The site considered here on RsfS, a ribosomal silencing factor from Chloroflexota, poses a problem of mixed chemistry. Aromatic and aliphatic side chains spread across its strands, helices and loops, with acidic residues alongside, and a binder has to repay the cost of taking water away from any polar group it covers.

Target sequence: MNTRWRHSLDALELARHIVDVVEDNKAQDIVLLDLRPDTVIADFFVICNGSSDRQLRALTDYIREGLKEDYKVRPFAVEGKPESGWVLLDYGDVVVHIFTAEQREFYGLESLWGEVANVLLSIQ

The starting design is a 90-residue minibinder that meets this surface with three strands and nearby loops: GSRRLRVTANINLKRNPPQGFSLAFIRHTVTDLDDPERPRFRMPHSFIIFEWDPDLDEDENHARFLAEVEETEAELRERAAEAAEEYFGQ

A model of the two together, with the target as the first chain:
Amino acid sequence: MNTRWRHSLDALELARHIVDVVEDNKAQDIVLLDLRPDTVIADFFVICNGSSDRQLRALTDYIREGLKEDYKVRPFAVEGKPESGWVLLDYGDVVVHIFTAEQREFYGLESLWGEVANVLLSIQ
Amino acid sequence: GSRRLRVTANINLKRNPPQGFSLAFIRHTVTDLDDPERPRFRMPHSFIIFEWDPDLDEDENHARFLAEVEETEAELRERAAEAAEEYFGQ
């Protein structure tokens, strides 16, 4: 028997849960982008800021621990390093981007997908 | 195993000329052609940040970016095939 029936993993529900985790842990400028239907690499981006490389590491850990406990899921990959100012967590249909403010402004992921992405949520 | 497998690359490319960089997001998935109801095997997402050479024009930088994407995609495709053989061969 496949138990996934009893633990439906909806990409939007997962993305919203990640938003709750980072908000509860003092991430700033949280944005949820809906990339459907115009991209094939992800359905949603969650983008937020941490104030330091230590907070980027902490937010990464909080997300991984929270999703493991609440949904029994692990990321496919974690890329980047907190000291670089950009950490990417790949959960498949949801990709999480944790930036320092400087690196977020420089890369401007929101404007790169701005013509096709919809902002579902923005928390300062 | 002797399974027939199909590796598919999903690639998204973005350019930012004002800031002088390009991004690539690459993910491979593997489908078992002999058992299409078996869930697809997905590789980790791969991410390229390519900083432009300011001494080169946009077209030259884009060509260099595409060459790096092609080389990286080929390496990732080979890794995907190897990982899939381990996954489906069990």
């Amino acid at each position: 028997m496949n138990t996934r029936w009893r633990h439906s993993l909806d990409a939007l529900e997962l993305a919203r849960h990640i938003v709750d985790v980072v908000e509860d842990n003092k991430a700033q400028d949280i944005v949820l982008l809906d990339l459907r239907p115009d991209t094939v690499i992800a359905d949603f981006f969650v983008i937020c800021n941490g104030s330091s490389d230590r907070q980027l590491r902490a937010l990464t850990d909080y997300i991984r621990e929270g999703l493991k406990e609440d949904y029994k899921v692990r990321p496919f990959a974690v890329e980047g390093k907190p000291e670089s100012g950009w950490v990417l967590l790949d959960y498949g249909d949801v990709v999480v981007h944790i930036f320092t403010a400087e690196q977020r402004e420089f890369y401007g992921l929101e404007s790169l997908w701005g013509e096709v992405a919809n902002v579902l949520l923005s928390i300062q | 195993g002797s399974r027939r497998l199909r590796v598919t690359a999903n690639i998204n490319l973005k350019r930012n000329p004002p800031q002088g960089f390009s991004l690539a997001f690459i993910r491979h998935t593997v489908t078992d052609l002999d058992d299409p109801e078996r869930p697809r095997f997905r590789m980790p997402h791969s991410f390229i940040i390519f900083e432009w050479d300011p001494d080169l024009d946009e077209d030259e930088n884009h060509a260099r970016f595409l060459a790096e994407v092609e080389e990286t995609e080929a390496e990732l495709r080979e890794r995907a095939a190897e990982a899939a053989e381990e996954y489906f061969g069990q």

All structures and outcomes here are computed predictions, untested by experiment. Each mutant is made from, and compared with, the incumbent, the best design up to that point.

## Positions 23 and 49

With L23H/I49V, the modelled interface deteriorates. In the starting binder, Leu23 and Ile49 both lie against the target's Tyr107, and Ile49 also reaches its Trp86. The mutant cannot be placed reliably. A more polar histidine and a shorter valine probably cover these rings less well, though their effects cannot be separated.

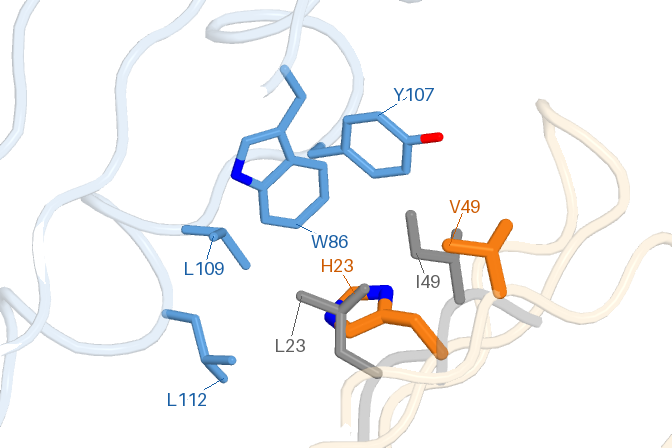
L23H/I49V near target Trp86 and Tyr107, with old side chains gray, new ones orange and target residues blue. In every panel, a dashed line is a polar contact in that particular model; the text goes by what most predictions agree on, which may be fewer bonds.

## Proline at 21, valine at 23

F21P/L23V also makes the modelled interface deteriorate. Binder Phe21 normally rests on target Phe106 and Tyr107, sharing the tyrosine with binder Leu23, but now no dependable binding mode emerges. Proline removes an aromatic ring and may distort the second strand, while valine has less reach than leucine.

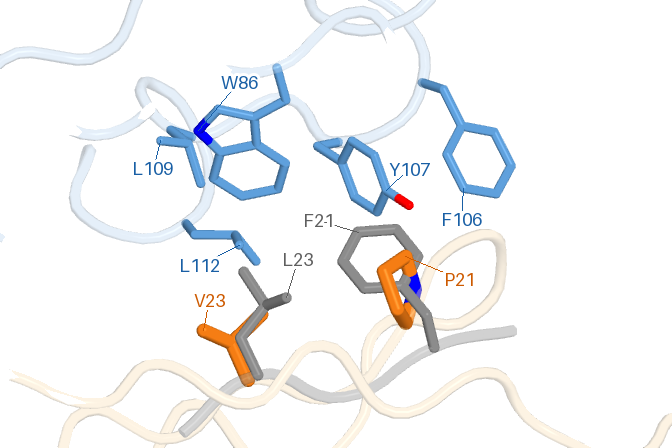
F21P/L23V laid onto the incumbent's pose, near target Phe106 and Tyr107.

## Position 47

With F47D, the modelled interface deteriorates. Phe47, on the binder's third strand, covers target Trp86 and Leu88, whereas the aspartate mutant's placement is uncertain. Burying a carboxylate against these nonpolar side chains is likely to be costly.

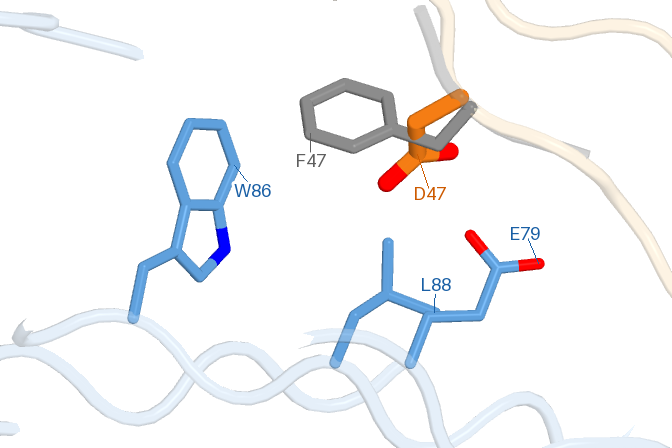
F47D overlaid on the incumbent's pose, beside target Glu79, Trp86 and Leu88.

## Alanine at 14

K14A leaves the modelled interface essentially unchanged. Lys14, on the binder's first strand, touches target Leu112 and Trp113. Alanine keeps only the leucine contact, suggesting that the long side chain adds little.

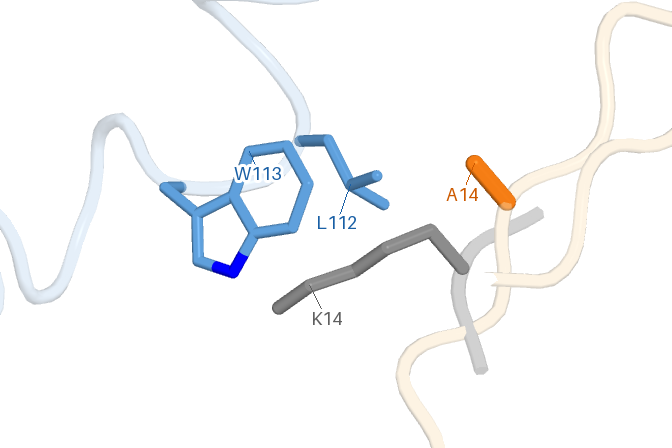
K14A beside target Leu112 and Trp113.

## Glycine at 25

F25G causes the modelled interface to deteriorate. From the binder's second strand, Phe25 bridges target Ile41, His97 and Trp113. With glycine the binder has no well-defined position, plausibly because the missing ring leaves a cavity and the strand becomes more flexible.

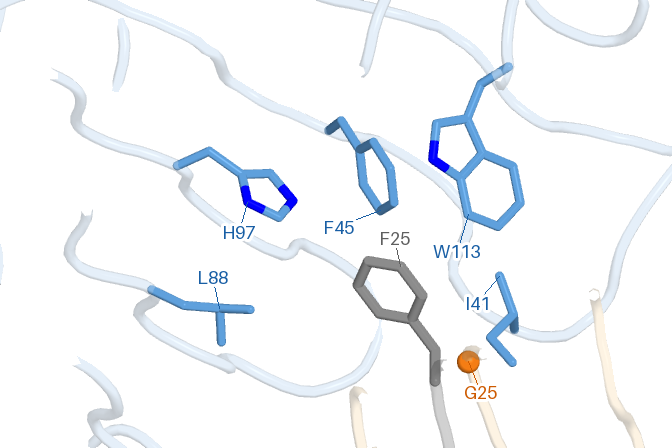
F25G among target Ile41, His97 and Trp113.

## Leucine at 14

Under K14L, the modelled interface holds roughly steady. Like lysine, leucine meets target Leu112, but it misses Trp113, and binder Ile49 slips off target Tyr107. A more hydrophobic side chain brings no evident benefit here.

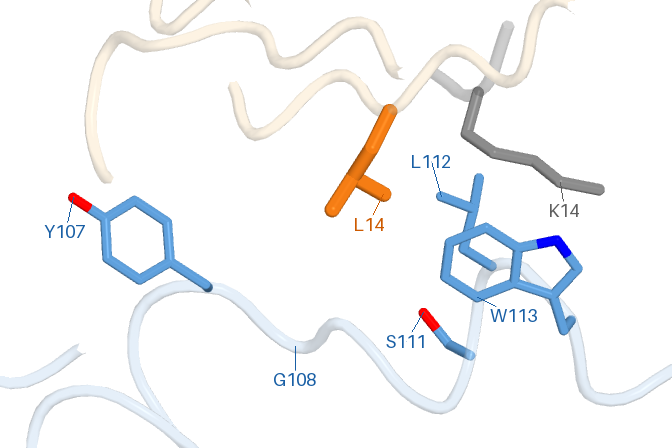
K14L with target Tyr107, Leu112 and Trp113.

## Positions 45 and 47

H45L/F47L improves the modelled interface greatly and replaces the starting design as the incumbent. His45, in a binder loop, lies against target Asp90 and hydrogen-bonds to it through its own backbone. Leu45 keeps both interactions and adds target Ile41 and Val95. Binder Leu47 stays on target Trp86 but gives up Leu88. The new nonpolar packing at 45 is an appealing explanation, but neither mutation is tested alone.

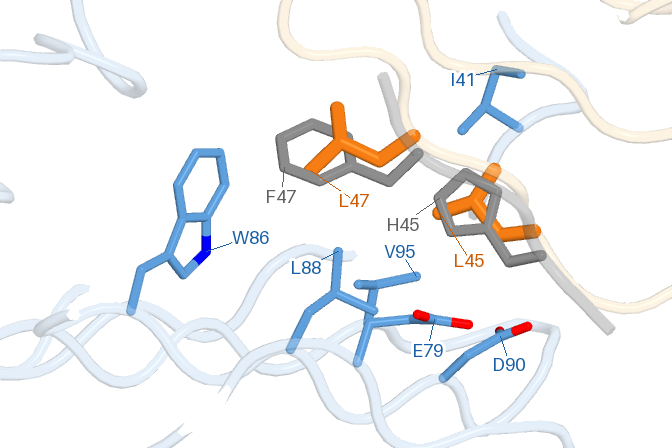
H45L/F47L near target Ile41, Trp86, Leu88, Asp90 and Val95.

## Positions 21 and 27

With F21E/R27S, the modelled interface deteriorates sharply, and no trustworthy arrangement remains. In the incumbent, Arg27 on the second strand forms a salt bridge with target Asp90 and hydrogen-bonds to the target backbone at Ile41 and Gly92. Serine is probably too short for that network, while glutamate puts a charge where binder Phe21 covers two aromatic rings. Either or both could be responsible.

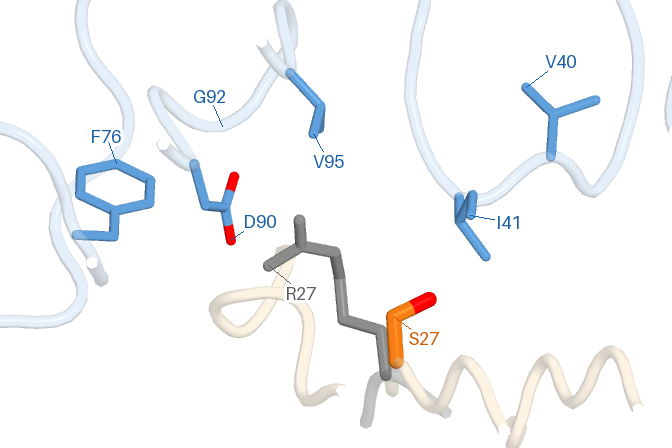
R27S near target Ile41, Asp90 and Gly92.

## Position 12

N12H makes no appreciable difference to the modelled interface. On the binder's first strand, histidine touches target Ile41 and Trp113 just as asparagine does, so the two appear interchangeable. Binder Arg27 loses its packing against target Gly92 without apparent cost.

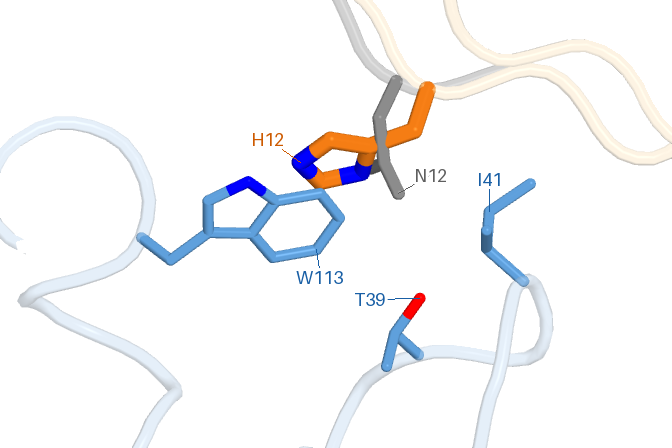
N12H beside target Thr39, Ile41 and Trp113.

## Aspartate at 21, phenylalanine at 23

After F21D/L23F, the modelled interface is about level with the incumbent's. Binder Asp21 only grazes target Phe106 and Tyr107, but Phe23 extends leucine's contact with Tyr107 to target Trp86, Leu109 and Leu112. Neighbors adjust too: binder Phe25 gains target Trp86 and Leu88, while binder Gln19 leaves target Phe106. The ring added at 23 may compensate for the one removed at 21. The pair is not retained.

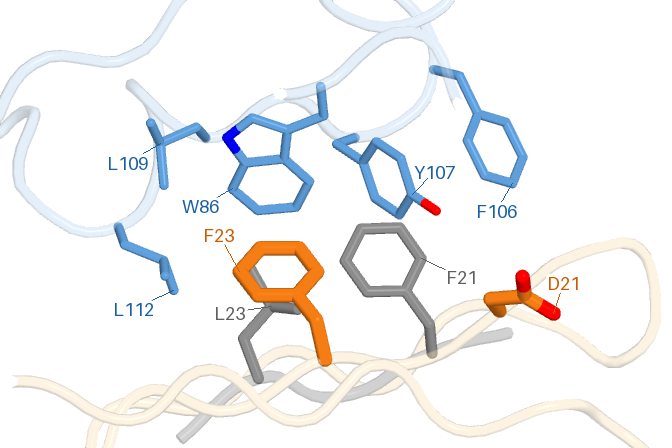
F21D/L23F with target Trp86, Phe106, Tyr107, Leu109 and Leu112.

## Alanine at 14 in the H45L/F47L background

K14A again has little effect on the modelled interface. Here binder Lys14 also hydrogen-bonds to the backbone of target Leu112. Alanine loses that bond and the contact with target Trp113 while still touching Leu112, so both lost interactions look dispensable.

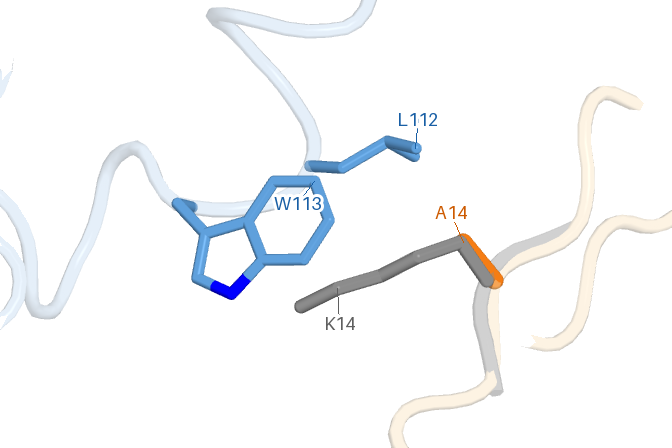
K14A next to target Leu112 and Trp113.

## Arginine at 21

When F21R is introduced, the modelled interface deteriorates. Arginine trades packing against target Phe106 and Tyr107 for a hydrogen bond to the tyrosine. Binder Lys14 also loses its bond to target Leu112, and binder Arg27 its packing against target Gly92. With leucine still at 23, a polar contact seems a poor substitute for covering the rings.

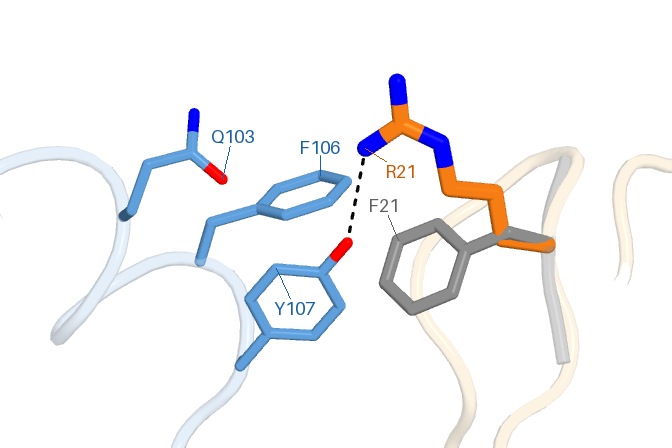
F21R near target Gln103, Phe106 and Tyr107, with the incumbent laid onto the mutant's pose.

## Position 16

N16F leaves the modelled interface much as it was. Asn16, on the binder's first strand, only brushes target Phe106, whereas phenylalanine settles against target Tyr107. Among other shifts, binder Lys14 moves its hydrogen bond from target Leu112 to Ser111 and leaves Trp113. The gains and losses may simply cancel.

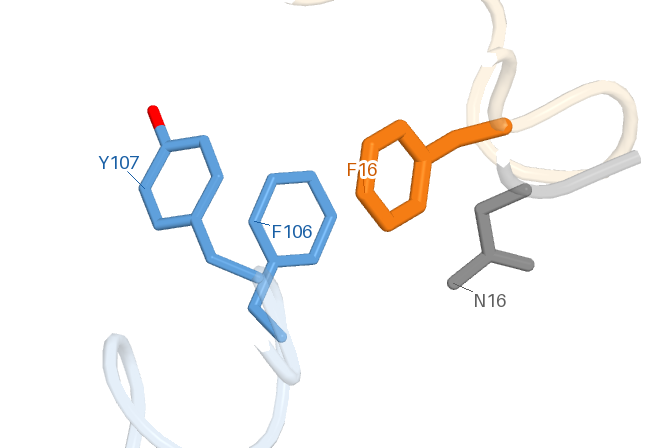
N16F beside target Phe106 and Tyr107.

## Positions 23 and 45

L23R/L45D makes the modelled interface deteriorate severely, leaving the binder's position unresolved. Both mutations put charges on nonpolar surface: binder Leu23 faces target Tyr107, and binder Leu45 faces target Ile41 and Val95. Aspartate may also be repelled by target Asp90, though each mutation's share is unknown.

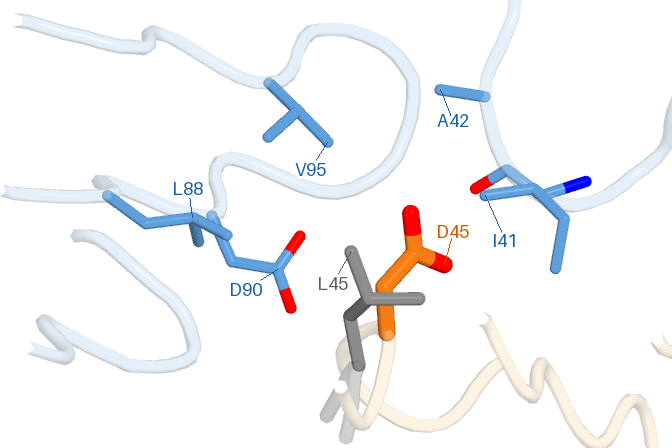
L45D superposed on the incumbent's pose, near target Ile41, Asp90 and Val95.

## Positions 44 and 47

Under P44V/L47F, the modelled interface deteriorates. In the binder loop, valine rests on target Phe76, which proline only skims, and binder Phe47 adds target Glu79 and Leu88 to leucine's contact with Trp86. These extra contacts do not explain the result. Losing proline's rigidity might matter, as might the bulkier ring.

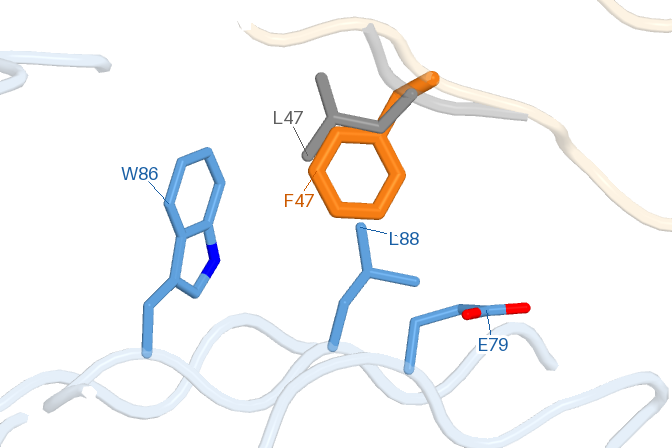
L47F with target Glu79, Trp86 and Leu88.

## Histidine at 25

With F25H, the modelled interface deteriorates steeply. Histidine still meets target Ile41 and Trp113 but no longer His97, and binder Arg27 stops packing against target Gly92. Together with the glycine result, this suggests that the pocket needs a side chain that is nonpolar as well as large.

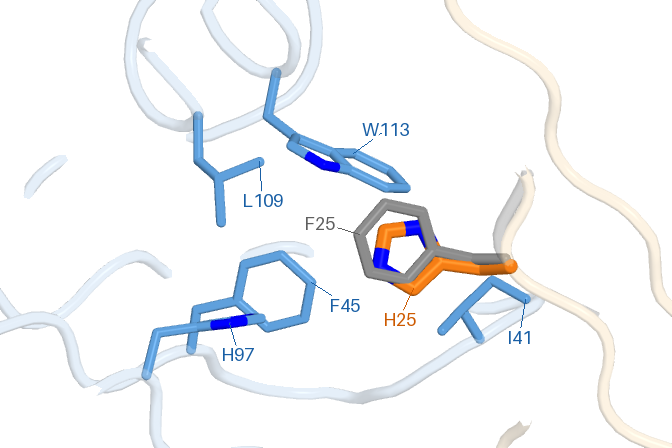
F25H among target Ile41, Phe45, His97 and Trp113.

## Positions 2 and 68

S2P/E68L is effectively neutral for the modelled interface. Binder position 2 lies in a loop and 68 in the first helix. Neither makes lasting contact with the target before or after, which probably accounts for the indifference.

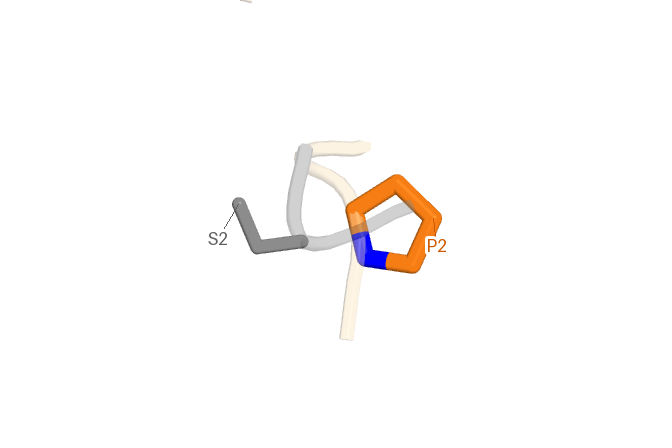
S2P, with no target residue near enough to draw.

## Position 40

R40E improves the modelled interface and is carried forward. Arg40, in a binder loop, makes only glancing contact with target Val40, and glutamate has no persistent partner on the target. Direct contacts do not explain the gain, although an effect on loop shape or charge balance is possible.

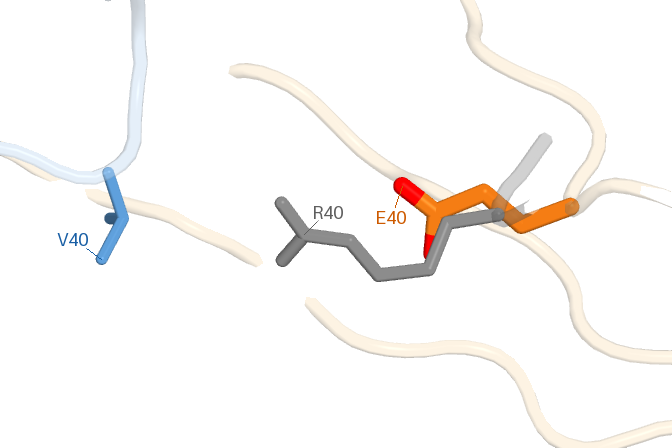
R40E near target Val40.

## What this target wants

The best design overall carries R40E/H45L/F47L. Its interface is predicted with confidence and is greatly improved over the starting one.

Final sequence: GSRRLRVTANINLKRNPPQGFSLAFIRHTVTDLDDPERPEFRMPLSLIIFEWDPDLDEDENHARFLAEVEETEAELRERAAEAAEEYFGQ

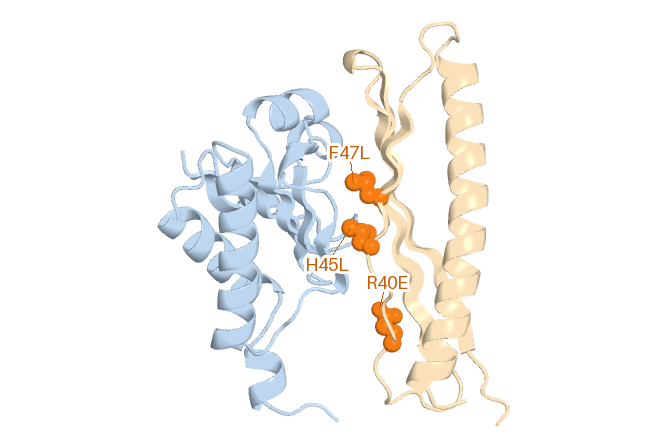
The final complex, with the target pale blue, the binder pale orange and the R40E/H45L/F47L side chains as orange spheres.

The predictions favor a continuous nonpolar face on the binder. Phe25 should fill the space among target Ile41, His97 and Trp113. Leucines at binder positions 45 and 47, supported as a pair, cover target Ile41, Trp86, Leu88 and Val95. Binder Phe21, Leu23 and Ile49 cover the aromatic patch around target Tyr107, and a ring at 23 may offset the loss of one at 21.

Among the polar residues, binder Arg27 and Arg42 form salt bridges with target Asp90 and Asp93 respectively and seem worth keeping, though neither is tested alone. Glutamate is favored over arginine at binder position 40, while 12, 14 and 16 tolerate the substitutions tried.

The predictions disfavor glycine or histidine at 25, charges at 45 or 47, and uncompensated loss of nonpolar cover at 21 and 23. Added bulk or extra contacts alone do not guarantee a better modelled interface.